The target was inosine 5'-monophosphate dehydrogenase from Shewanella, an enzyme of guanine nucleotide synthesis. The sequence used here may represent just one of its domains. The binding site ran along an exposed strand and took in a neighboring helix and nearby loops.

Target sequence: MVTVEQIMSHRVVTVEMDDRLATAKDIFDNVPFHHLVVLDEHNQVSGILARADLVNAISPNLGTAAELTRDIETLQKRVHQVMAHHPITIPPELDVNSASELILSKGITCLPVLVDKEIVGIVSWRDLLAHYCGLEPLNGEQP

The starting design was a 68-residue minibinder: SRLRRRIAESLAFAERVFGGPPDNIEAEFFSADEARIVFYSTKYTVEANIKDGIIYLKVGLYDPAKRQ

Co-folded model of the target and the binder:
């Protein structure tokens, strides 16, 4: 049985709850990741910030001729104001079929993988799809 | 070694975030499989904590008032 540990990304990219969306946007603009793990002040998983969450929270006028000061101010929002709180997490031993069922039934796109409250990886629907298609693991290149 | 590979992956990530090589690198090595490395640019820091083959990457704004 293939487990999530076998296909997950071992590269965990994090931001802090009080980071500005401007920082998250710069990360997403420069790397091919679709999710950031949000840590609290105790380095525990507090949330997930998806690229879609960021896009929905900032002004569509940013970087255009229509840009106003109020559009720039949308980048001042804090990560915790936008993130998905209390994400569903899984252990590394969970089989990929069970992880897929969680993603589909809960309408989510990724699952942090934890051992004793410590994050050890991330698995996304893209990782699962690559597995079922017989493709090579993505290794976090397009999570 | 696995640690060397994880350090190389962390550097590659930081270079993508910075759009070029880091201005400075600070490293602490704790064991054959555990290290902390901070990559600096003019705008960002990337802190990589590597333990047991897992890379924990934190991107932050570089504040000149913060000490290394």
């Amino acid at each position: 049985m293939v487990t999530v540990e076998q296909i997950m990304s071992h590269r965990v990219v994090t931001v802090e709850m009080d980071d500005r969306l401007a920082t998250a946007k710069d990360i997403f603009d420069n790397v091919p990741f679709h999710h950031l793990v949000v840590l609290d002040e105790h380095n525990q998983v507090s949330g997930i910030l998806a690229r879609a969450d960021l896009v929905n929270a900032i002004s569509p006028n940013l970087g255009t001729a229509a840009e106003l000061t109020r559009d720039i101010e949308t980048l001042q929002k804090r990560v915790h104001q936008v993130m998905a709180h209390h994400p569903i997490t899984i252990p590394p031993e969970l089989d990929v079929n069970s992880a897929s069922e969680l993603i589909l039934s809960k309408g989510i796109t990724c699952l942090p993988v934890l051992v004793d409250k410590e994050i050890v990886g991330i698995v996304s629907w893209r990782d699962l799809l690559a597995h079922y298609c017989g493709l090579e693991p993505l290794n976090g290149e397009q999570p | 070694s696995r640690l060397r590979r994880r350090i190389a992956e962390s550097l590659a990530f930081a270079e993508r975030v910075f759009g070029g090589p880091p201005d400075n690198i600070e490293a602490e090595f704790f064991s054959a499989d555990e290290a902390r490395i901070v990559f600096y640019s003019t705008k960002y820091t990337v802190e990589a904590n590597i333990k047991d083959g897992i890379i924990y990457l934190k991107v932050g704004l570089y504040d000149p008032a913060k000490r290394q």

All structures and outcomes here were computed rather than measured, with each mutation judged by how a model rated the predicted interface.

At the start, the binder's fourth strand paired with the target's strand, its I55 and L57 forming backbone hydrogen bonds to target H10, V12 and T14. Its first helix placed F13 against target V13, V31 and F33, while its K43 and Y44 met target D26. Each candidate was built from the best design so far, called the reference, and compared with it.

The first candidate carried L57Y in the binder's fourth strand, where leucine rested against target R11 and V13. For this variant, the predicted strength of binding shrank sharply, and the starting design remained the reference. The model could not place the variant reliably, so there were no trustworthy contacts to explain why tyrosine fared badly in this particular sequence.

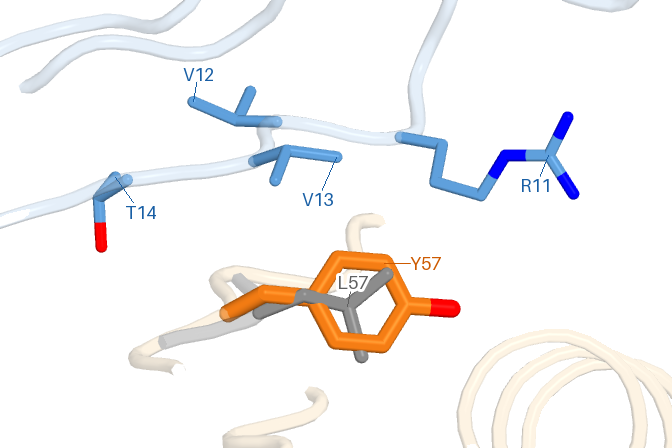
L57Y is overlaid on the earlier design's pose, with the old side chain in gray, the new one in orange, and target R11, V12, V13 and T14 in blue. Each close-up shows one of several predicted models, with close polar atoms joined by dashes; some don't hold up in repeat predictions, and the text doesn't count them.

The next candidate combined I37V and L57W. Binder I37, in the second strand, had no consistent contact with the target, while L57 lay against target R11 and V13. Introducing the pair was predicted to raise binding, and this became the reference. W57 kept the backbone pairing and touched target R11 and F33, and V37 still made no lasting contact. Target R11 also gained a salt bridge with binder E9 and now lay close to binder R6. The large indole ring reaching F33 was a plausible source of the gain, although the two mutations were not tested separately.

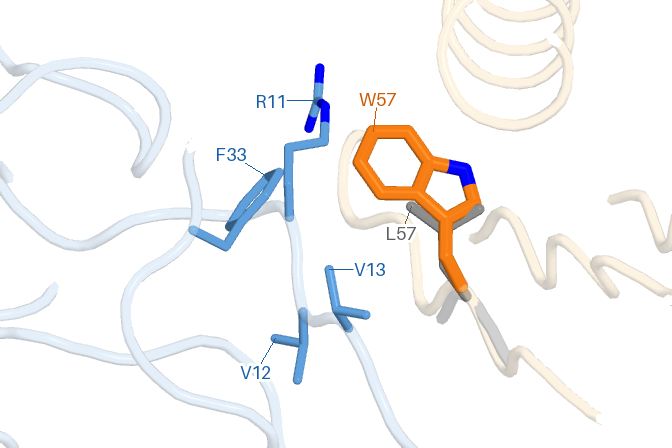
L57W is shown with target R11, V12, V13 and F33.

F13I changed the phenylalanine on the binder's first helix that nestled among target V13, V31 and F33. Versus the reference, this variant was predicted to be a far weaker binder, and it was set aside. No dependable binding geometry emerged. A broad, flat ring probably covered this hydrophobic patch in a way that a shorter, branched side chain could not.

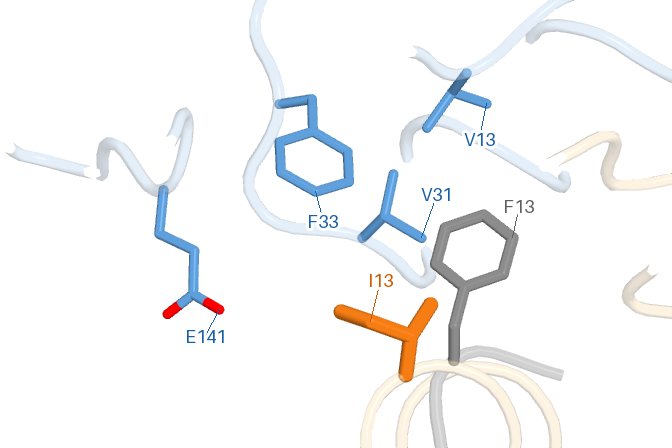
F13I is shown with target V13, V31, F33 and E141.

On the same helix, E9K reversed the charge of a glutamate that formed a salt bridge with target R11 and also sat near target E141. The computed verdict was that the change strongly destabilized binding, so E9 stayed. The model did not settle on a convincing complex. The likely cost was turning an attraction to R11 into a repulsion.

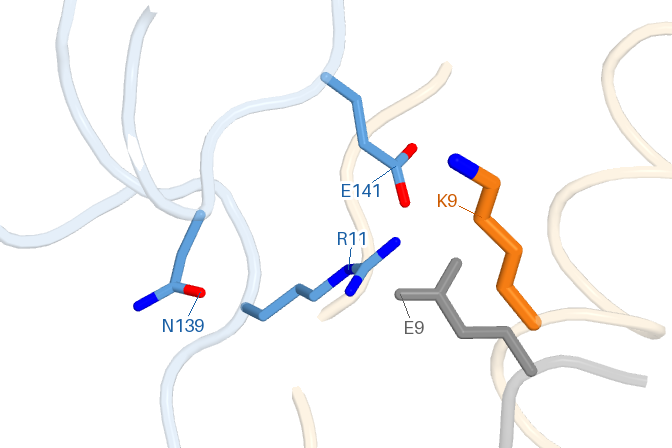
E9K is shown with target R11, N139 and E141.

Y44K altered the binder's third strand, where tyrosine leaned on T23 and D26 of the target helix and hydrogen-bonded to D26. Its predicted effect on binding was negative, and the reference was unchanged. Lysine formed a salt bridge with D26 but no longer touched T23, and binder K43 lost its own bridge to D26. The new charge seemed to take over its neighbor's job while giving up the ring's wider contact.

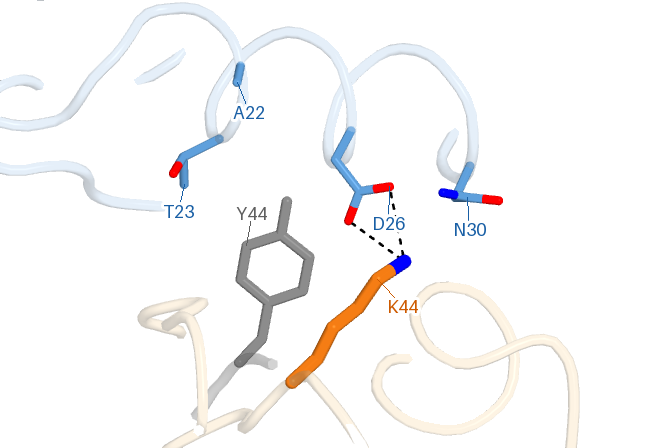
Y44K is shown with target A22, T23, D26 and N30.

V59I added a carbon to a fourth-strand valine that touched target I27 and paired with the backbone of target T14. The modelled strength of binding fell steeply, so valine was retained. The variant's position on the target was too uncertain to interpret. One possibility was that the space beside I27 was already full, and extra bulk disturbed the strand pairing.

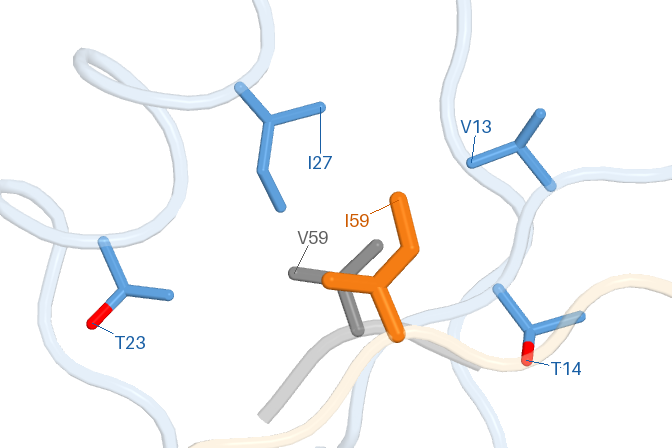
V59I is shown with target V13, T14, T23 and I27.

R6D reversed a charge on the binder's first helix, where arginine sat close to target R11. Introducing it was predicted to raise binding greatly, and it joined I37V and L57W in the reference. Aspartate formed a salt bridge with R11, and elsewhere binder Y56 gained contact with target T14 and a hydrogen bond to target N43. The mutation probably helped twice over, removing a repulsion and giving R11 another acidic partner alongside binder E9.

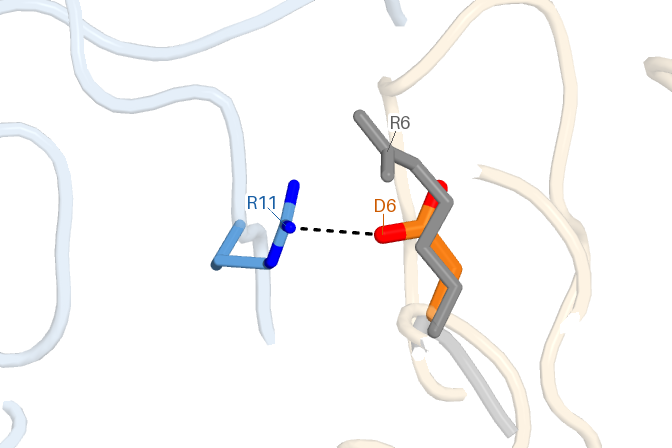
R6D is shown with target R11.

Y44F removed the hydroxyl from the binder tyrosine that lay against target T23 and hydrogen-bonded to target D26. Compared with the reference, it was expected to bind much more weakly and was not kept. Phenylalanine still touched both residues, but the bond to D26 was gone, as was the one between binder Y56 and target N43. Because the ring contacts survived, the result suggested that a polar link to D26 mattered a good deal.

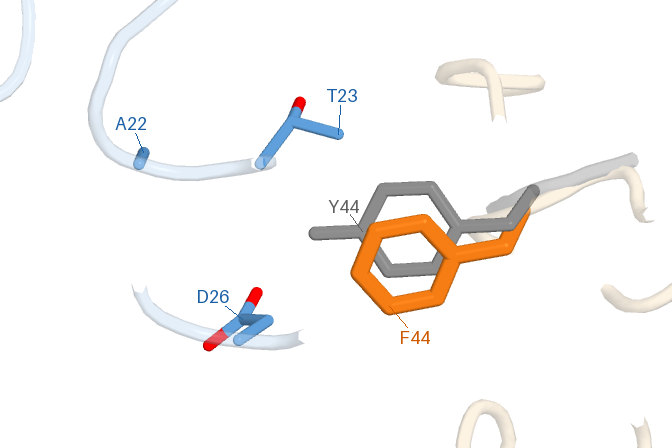
Y44F is shown with target A22, T23 and D26.

W57F put a smaller ring in place of the binder tryptophan that touched target R11 and F33. The model judged the change strongly destabilizing for binding, and W57 stayed. Phenylalanine preserved the backbone pairing, but its side chain rested on target V13 instead. Along the same strand, binder K58 lost its salt bridge to target E16, and Y56 its bond to target N43. The change may therefore have affected how the whole strand was seated.

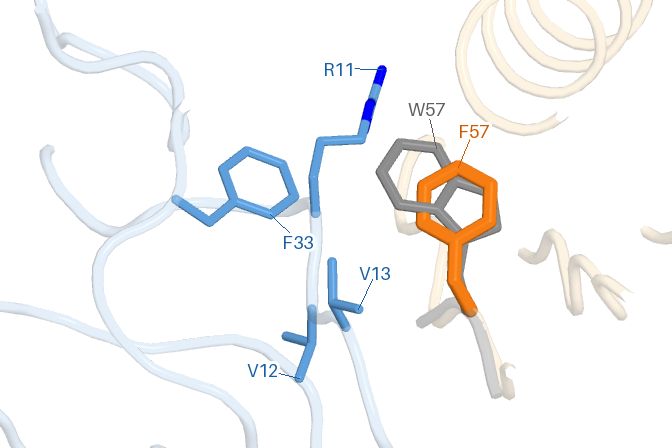
W57F is shown with target R11, V12, V13 and F33.

Y44H returned to the binder tyrosine lying against target T23 and D26. The computed effect on binding was negative, leaving the reference as it was. Histidine still hydrogen-bonded to D26 but did not reach T23, and contacts shifted around binder Y56 and W57. Tyrosine appeared to supply both reach and a hydrogen bond donor. Lysine and histidine, which kept a polar link to D26, each cost less against their references than phenylalanine did.

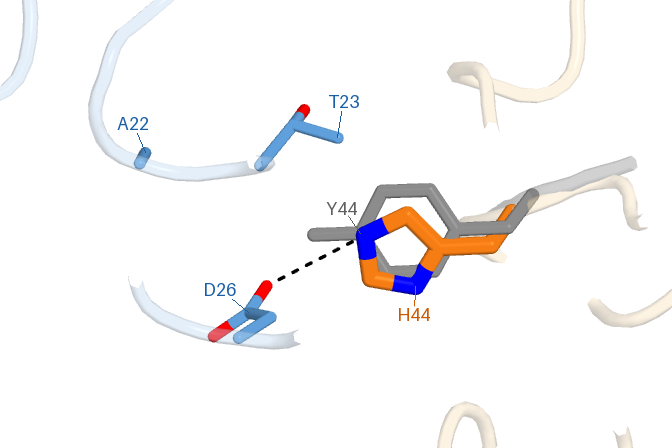
Y44H is shown with target A22, T23 and D26.

Y56I replaced a fourth-strand tyrosine that touched target V12 and T14 and hydrogen-bonded to target N43. For this variant, the predicted strength of binding grew, and Y56I was carried forward into the reference. Isoleucine gave up the hydrogen bond and settled against target V12 and I119. An aliphatic side chain probably suited those hydrophobic neighbors, and isoleucine's general preference for strands may also have helped.

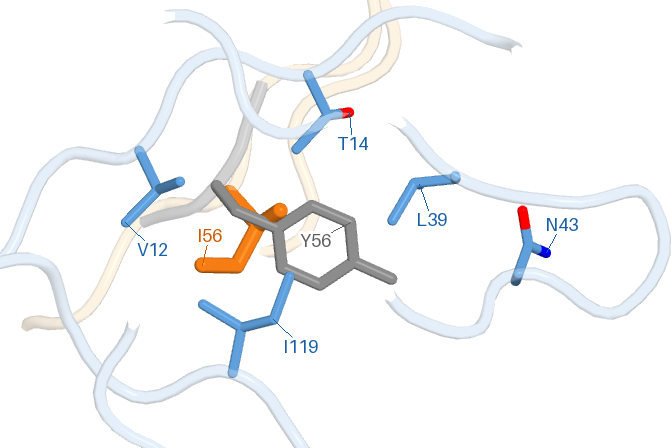
Y56I is shown with target V12, T14, L39, N43 and I119.

Next door, K58R changed a binder lysine that formed a salt bridge with target E16 and a hydrogen bond with target N43. Introducing arginine was predicted to leave binding about the same, so the reference kept lysine. Arginine reproduced both interactions and also lay against E16. Either long, positive side chain seemed able to do this job.

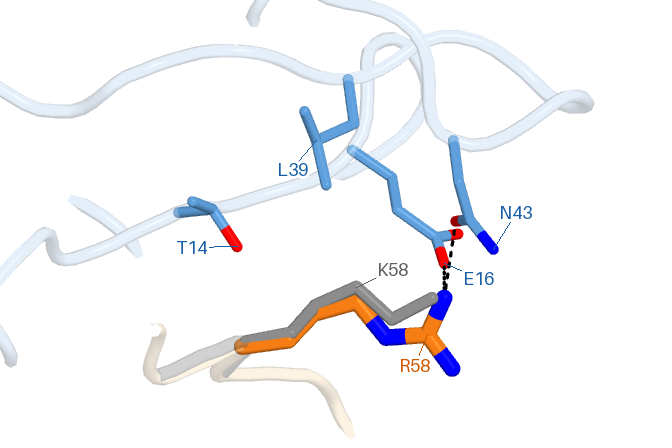
K58R is shown with target T14, E16, L39 and N43.

I55L moved the branch point of a fourth-strand residue that touched target R11 and paired through its backbone with target H10 and V12. Versus the reference, it was modelled as a roughly equal binder and was not adopted. Leucine maintained those contacts, although binder I54 lost touch with H10. The tolerance made sense if much of this position's contribution came from its backbone.

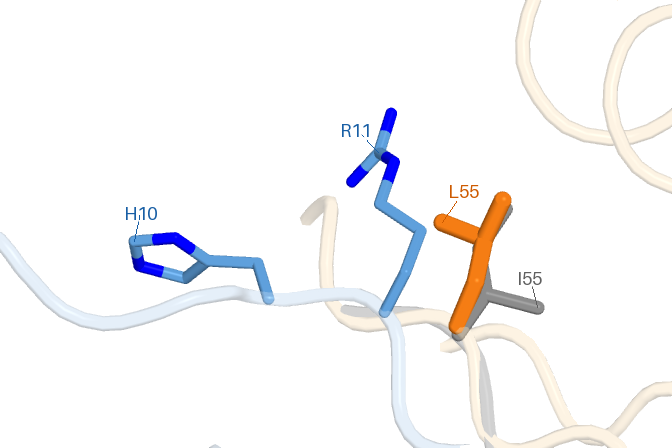
I55L is shown with target H10 and R11.

I56L made the same swap one residue along, where the binder's isoleucine met target V12 and I119. The predicted verdict was neutral for binding, and I56 remained. Leucine touched the same residues, while binder I54 again lost its contact with target H10. This patch appeared to depend more on aliphatic character than on exact branching.

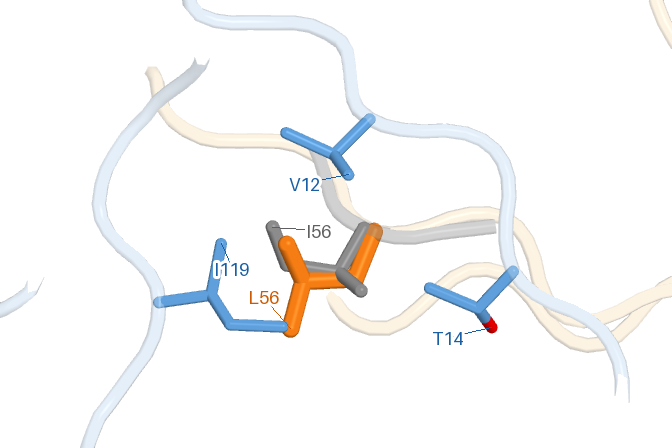
I56L is shown with target V12, T14 and I119.

Another candidate paired K43Y with I56H. The binder's loop residue K43 formed a salt bridge with target D26, and its I56 sat against target V12 and I119. Their combined effect on predicted binding was negative, and neither was kept. Y43 found no stable partner on the target. H56 still touched V12 and I119 and added a hydrogen bond to the I119 backbone, while binder W57 lost a hydrogen bond to target T14. The missing salt bridge, a polar ring on a hydrophobic patch, or both could have been responsible.

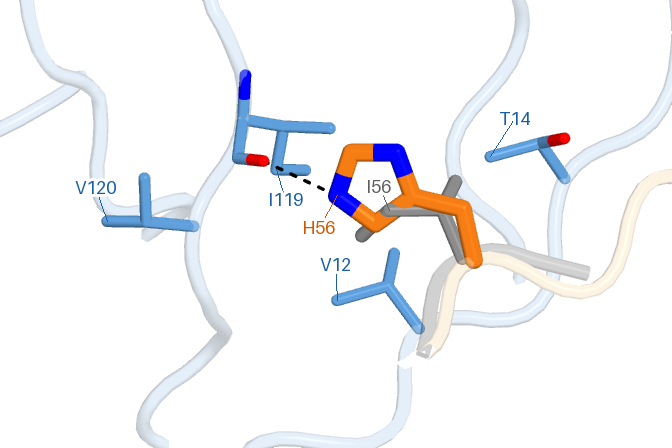
I56H is shown with target V12, T14, I119 and V120.

F13N put a small, polar side chain where the binder's phenylalanine covered target V13, V31 and F33. The computed strength of binding shrank, and the reference held. Asparagine only grazed V31 and F33 and no longer reached V13. Together with the isoleucine result, this suggested that the patch called for a large aromatic surface.

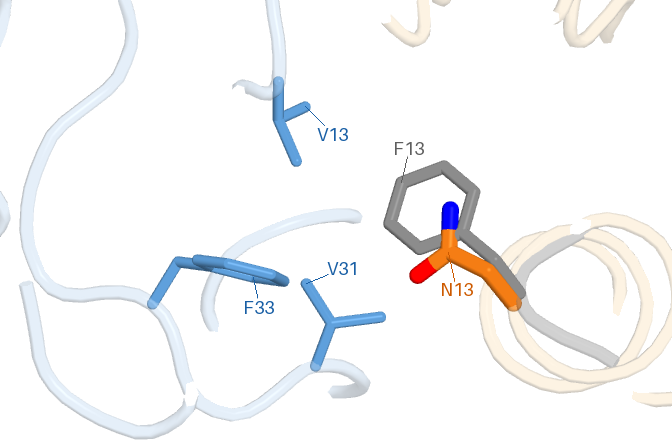
F13N is shown with target V13, V31 and F33.

W57R replaced the binder tryptophan that, in this reference, spanned target R11, V13 and F33. Introducing arginine was expected to lower binding, so it went no further. The backbone pairing survived, but the side-chain packing disappeared and the new positive charge sat near R11. Binder R16 also lost contact with target V31. Lost hydrophobic contact and charge repulsion were both plausible causes.

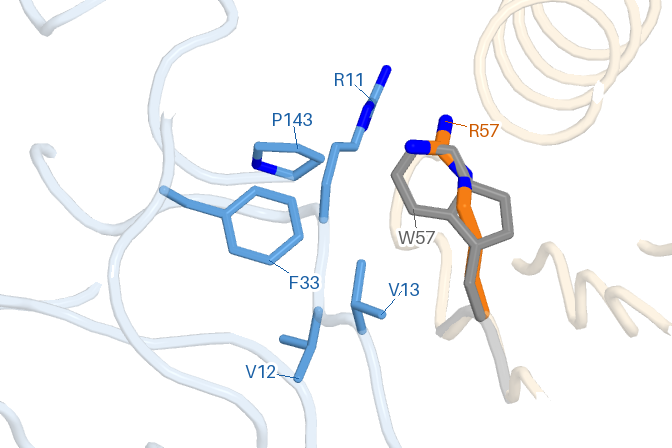
W57R is shown with target R11, V12, V13, F33 and P143.

W57Y exchanged that same tryptophan, lying across target R11, V13 and F33, for tyrosine. Against the reference, the variant was predicted to be about as good a binder, and W57 was retained. Tyrosine kept the backbone bonds and touched V13, much as phenylalanine had, so its own contacts did not explain the different outcomes. Tyrosine had also fared very poorly here in the starting design, which suggested that its effect depended on the surrounding sequence.

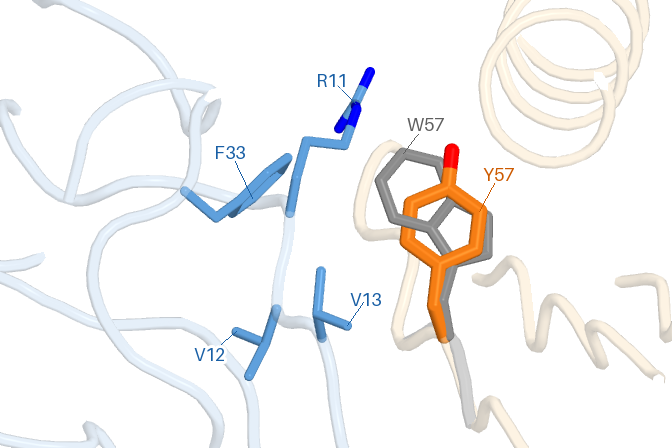
W57Y is shown with target R11, V12, V13 and F33.

I55N and W57Q together placed amide side chains on the binder's fourth strand, where I55 touched target R11 and W57 touched target R11, V13 and F33. The pair was computed to be strongly destabilizing for binding and was set aside. Both positions kept their strand pairing, with N55 against R11 and Q57 against V13. However, target R11 lost its salt bridge to binder D6 and its hydrogen bond to the backbone of binder G53, and binder R16 parted from target V31. Neither mutation could be singled out, but backbone pairing alone appeared insufficient to preserve the surrounding interface.

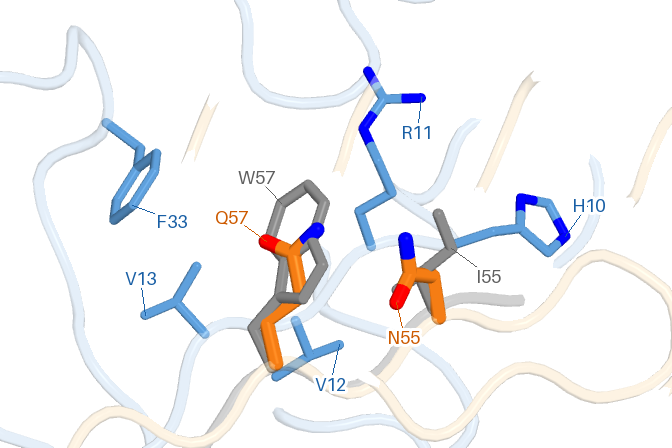
W57Q and I55N are shown with target H10, R11, V12, V13 and F33.

The best design in the series carried R6D, I37V, Y56I and L57W. It was predicted to bind far better than the starting design, and its interface was modelled with confidence.

Its sequence was: SRLRRDIAESLAFAERVFGGPPDNIEAEFFSADEARVVFYSTKYTVEANIKDGIIIWKVGLYDPAKRQ

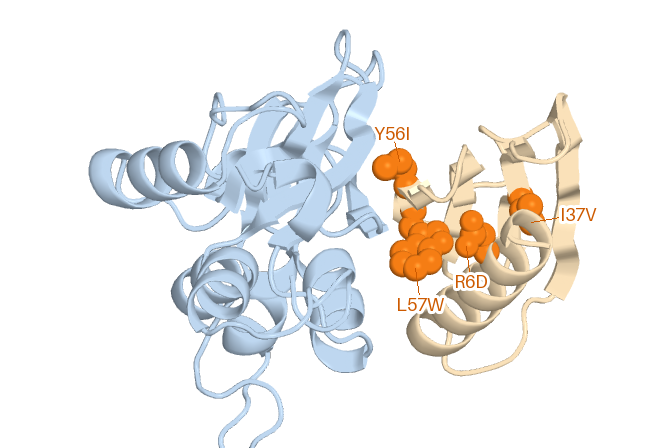
The whole final complex is shown with the target in pale blue, the binder in pale orange, and the side chains that differ from the start as orange spheres.

Overall, the predictions favored a binder whose strand paired with target H10, V12 and T14 through positions 55, 57 and 59, with well-matched side chains along it. Isoleucine or leucine served at binder position 55, against target R11, and at 56, against target V12 and I119. Position 58 accepted lysine or arginine opposite target E16, and 59 favored valine beside target I27. Tryptophan, reaching across to target F33, was the most dependable choice at 57, with tyrosine matching it only in the best design's background.

Around that strand, the predictions favored acidic residues at binder positions 6 and 9 facing target R11, phenylalanine at 13 over target V13, V31 and F33, and tyrosine at 44 to touch target T23 while hydrogen-bonding to D26. Binder K43 also met D26, though its contribution was never isolated. They disfavored positive charge near target R11, extra bulk at binder position 59, smaller nonaromatic residues at 13, phenylalanine at 57, amides at 55 and 57 together, and a side chain at 44 unable to make a polar bond to target D26.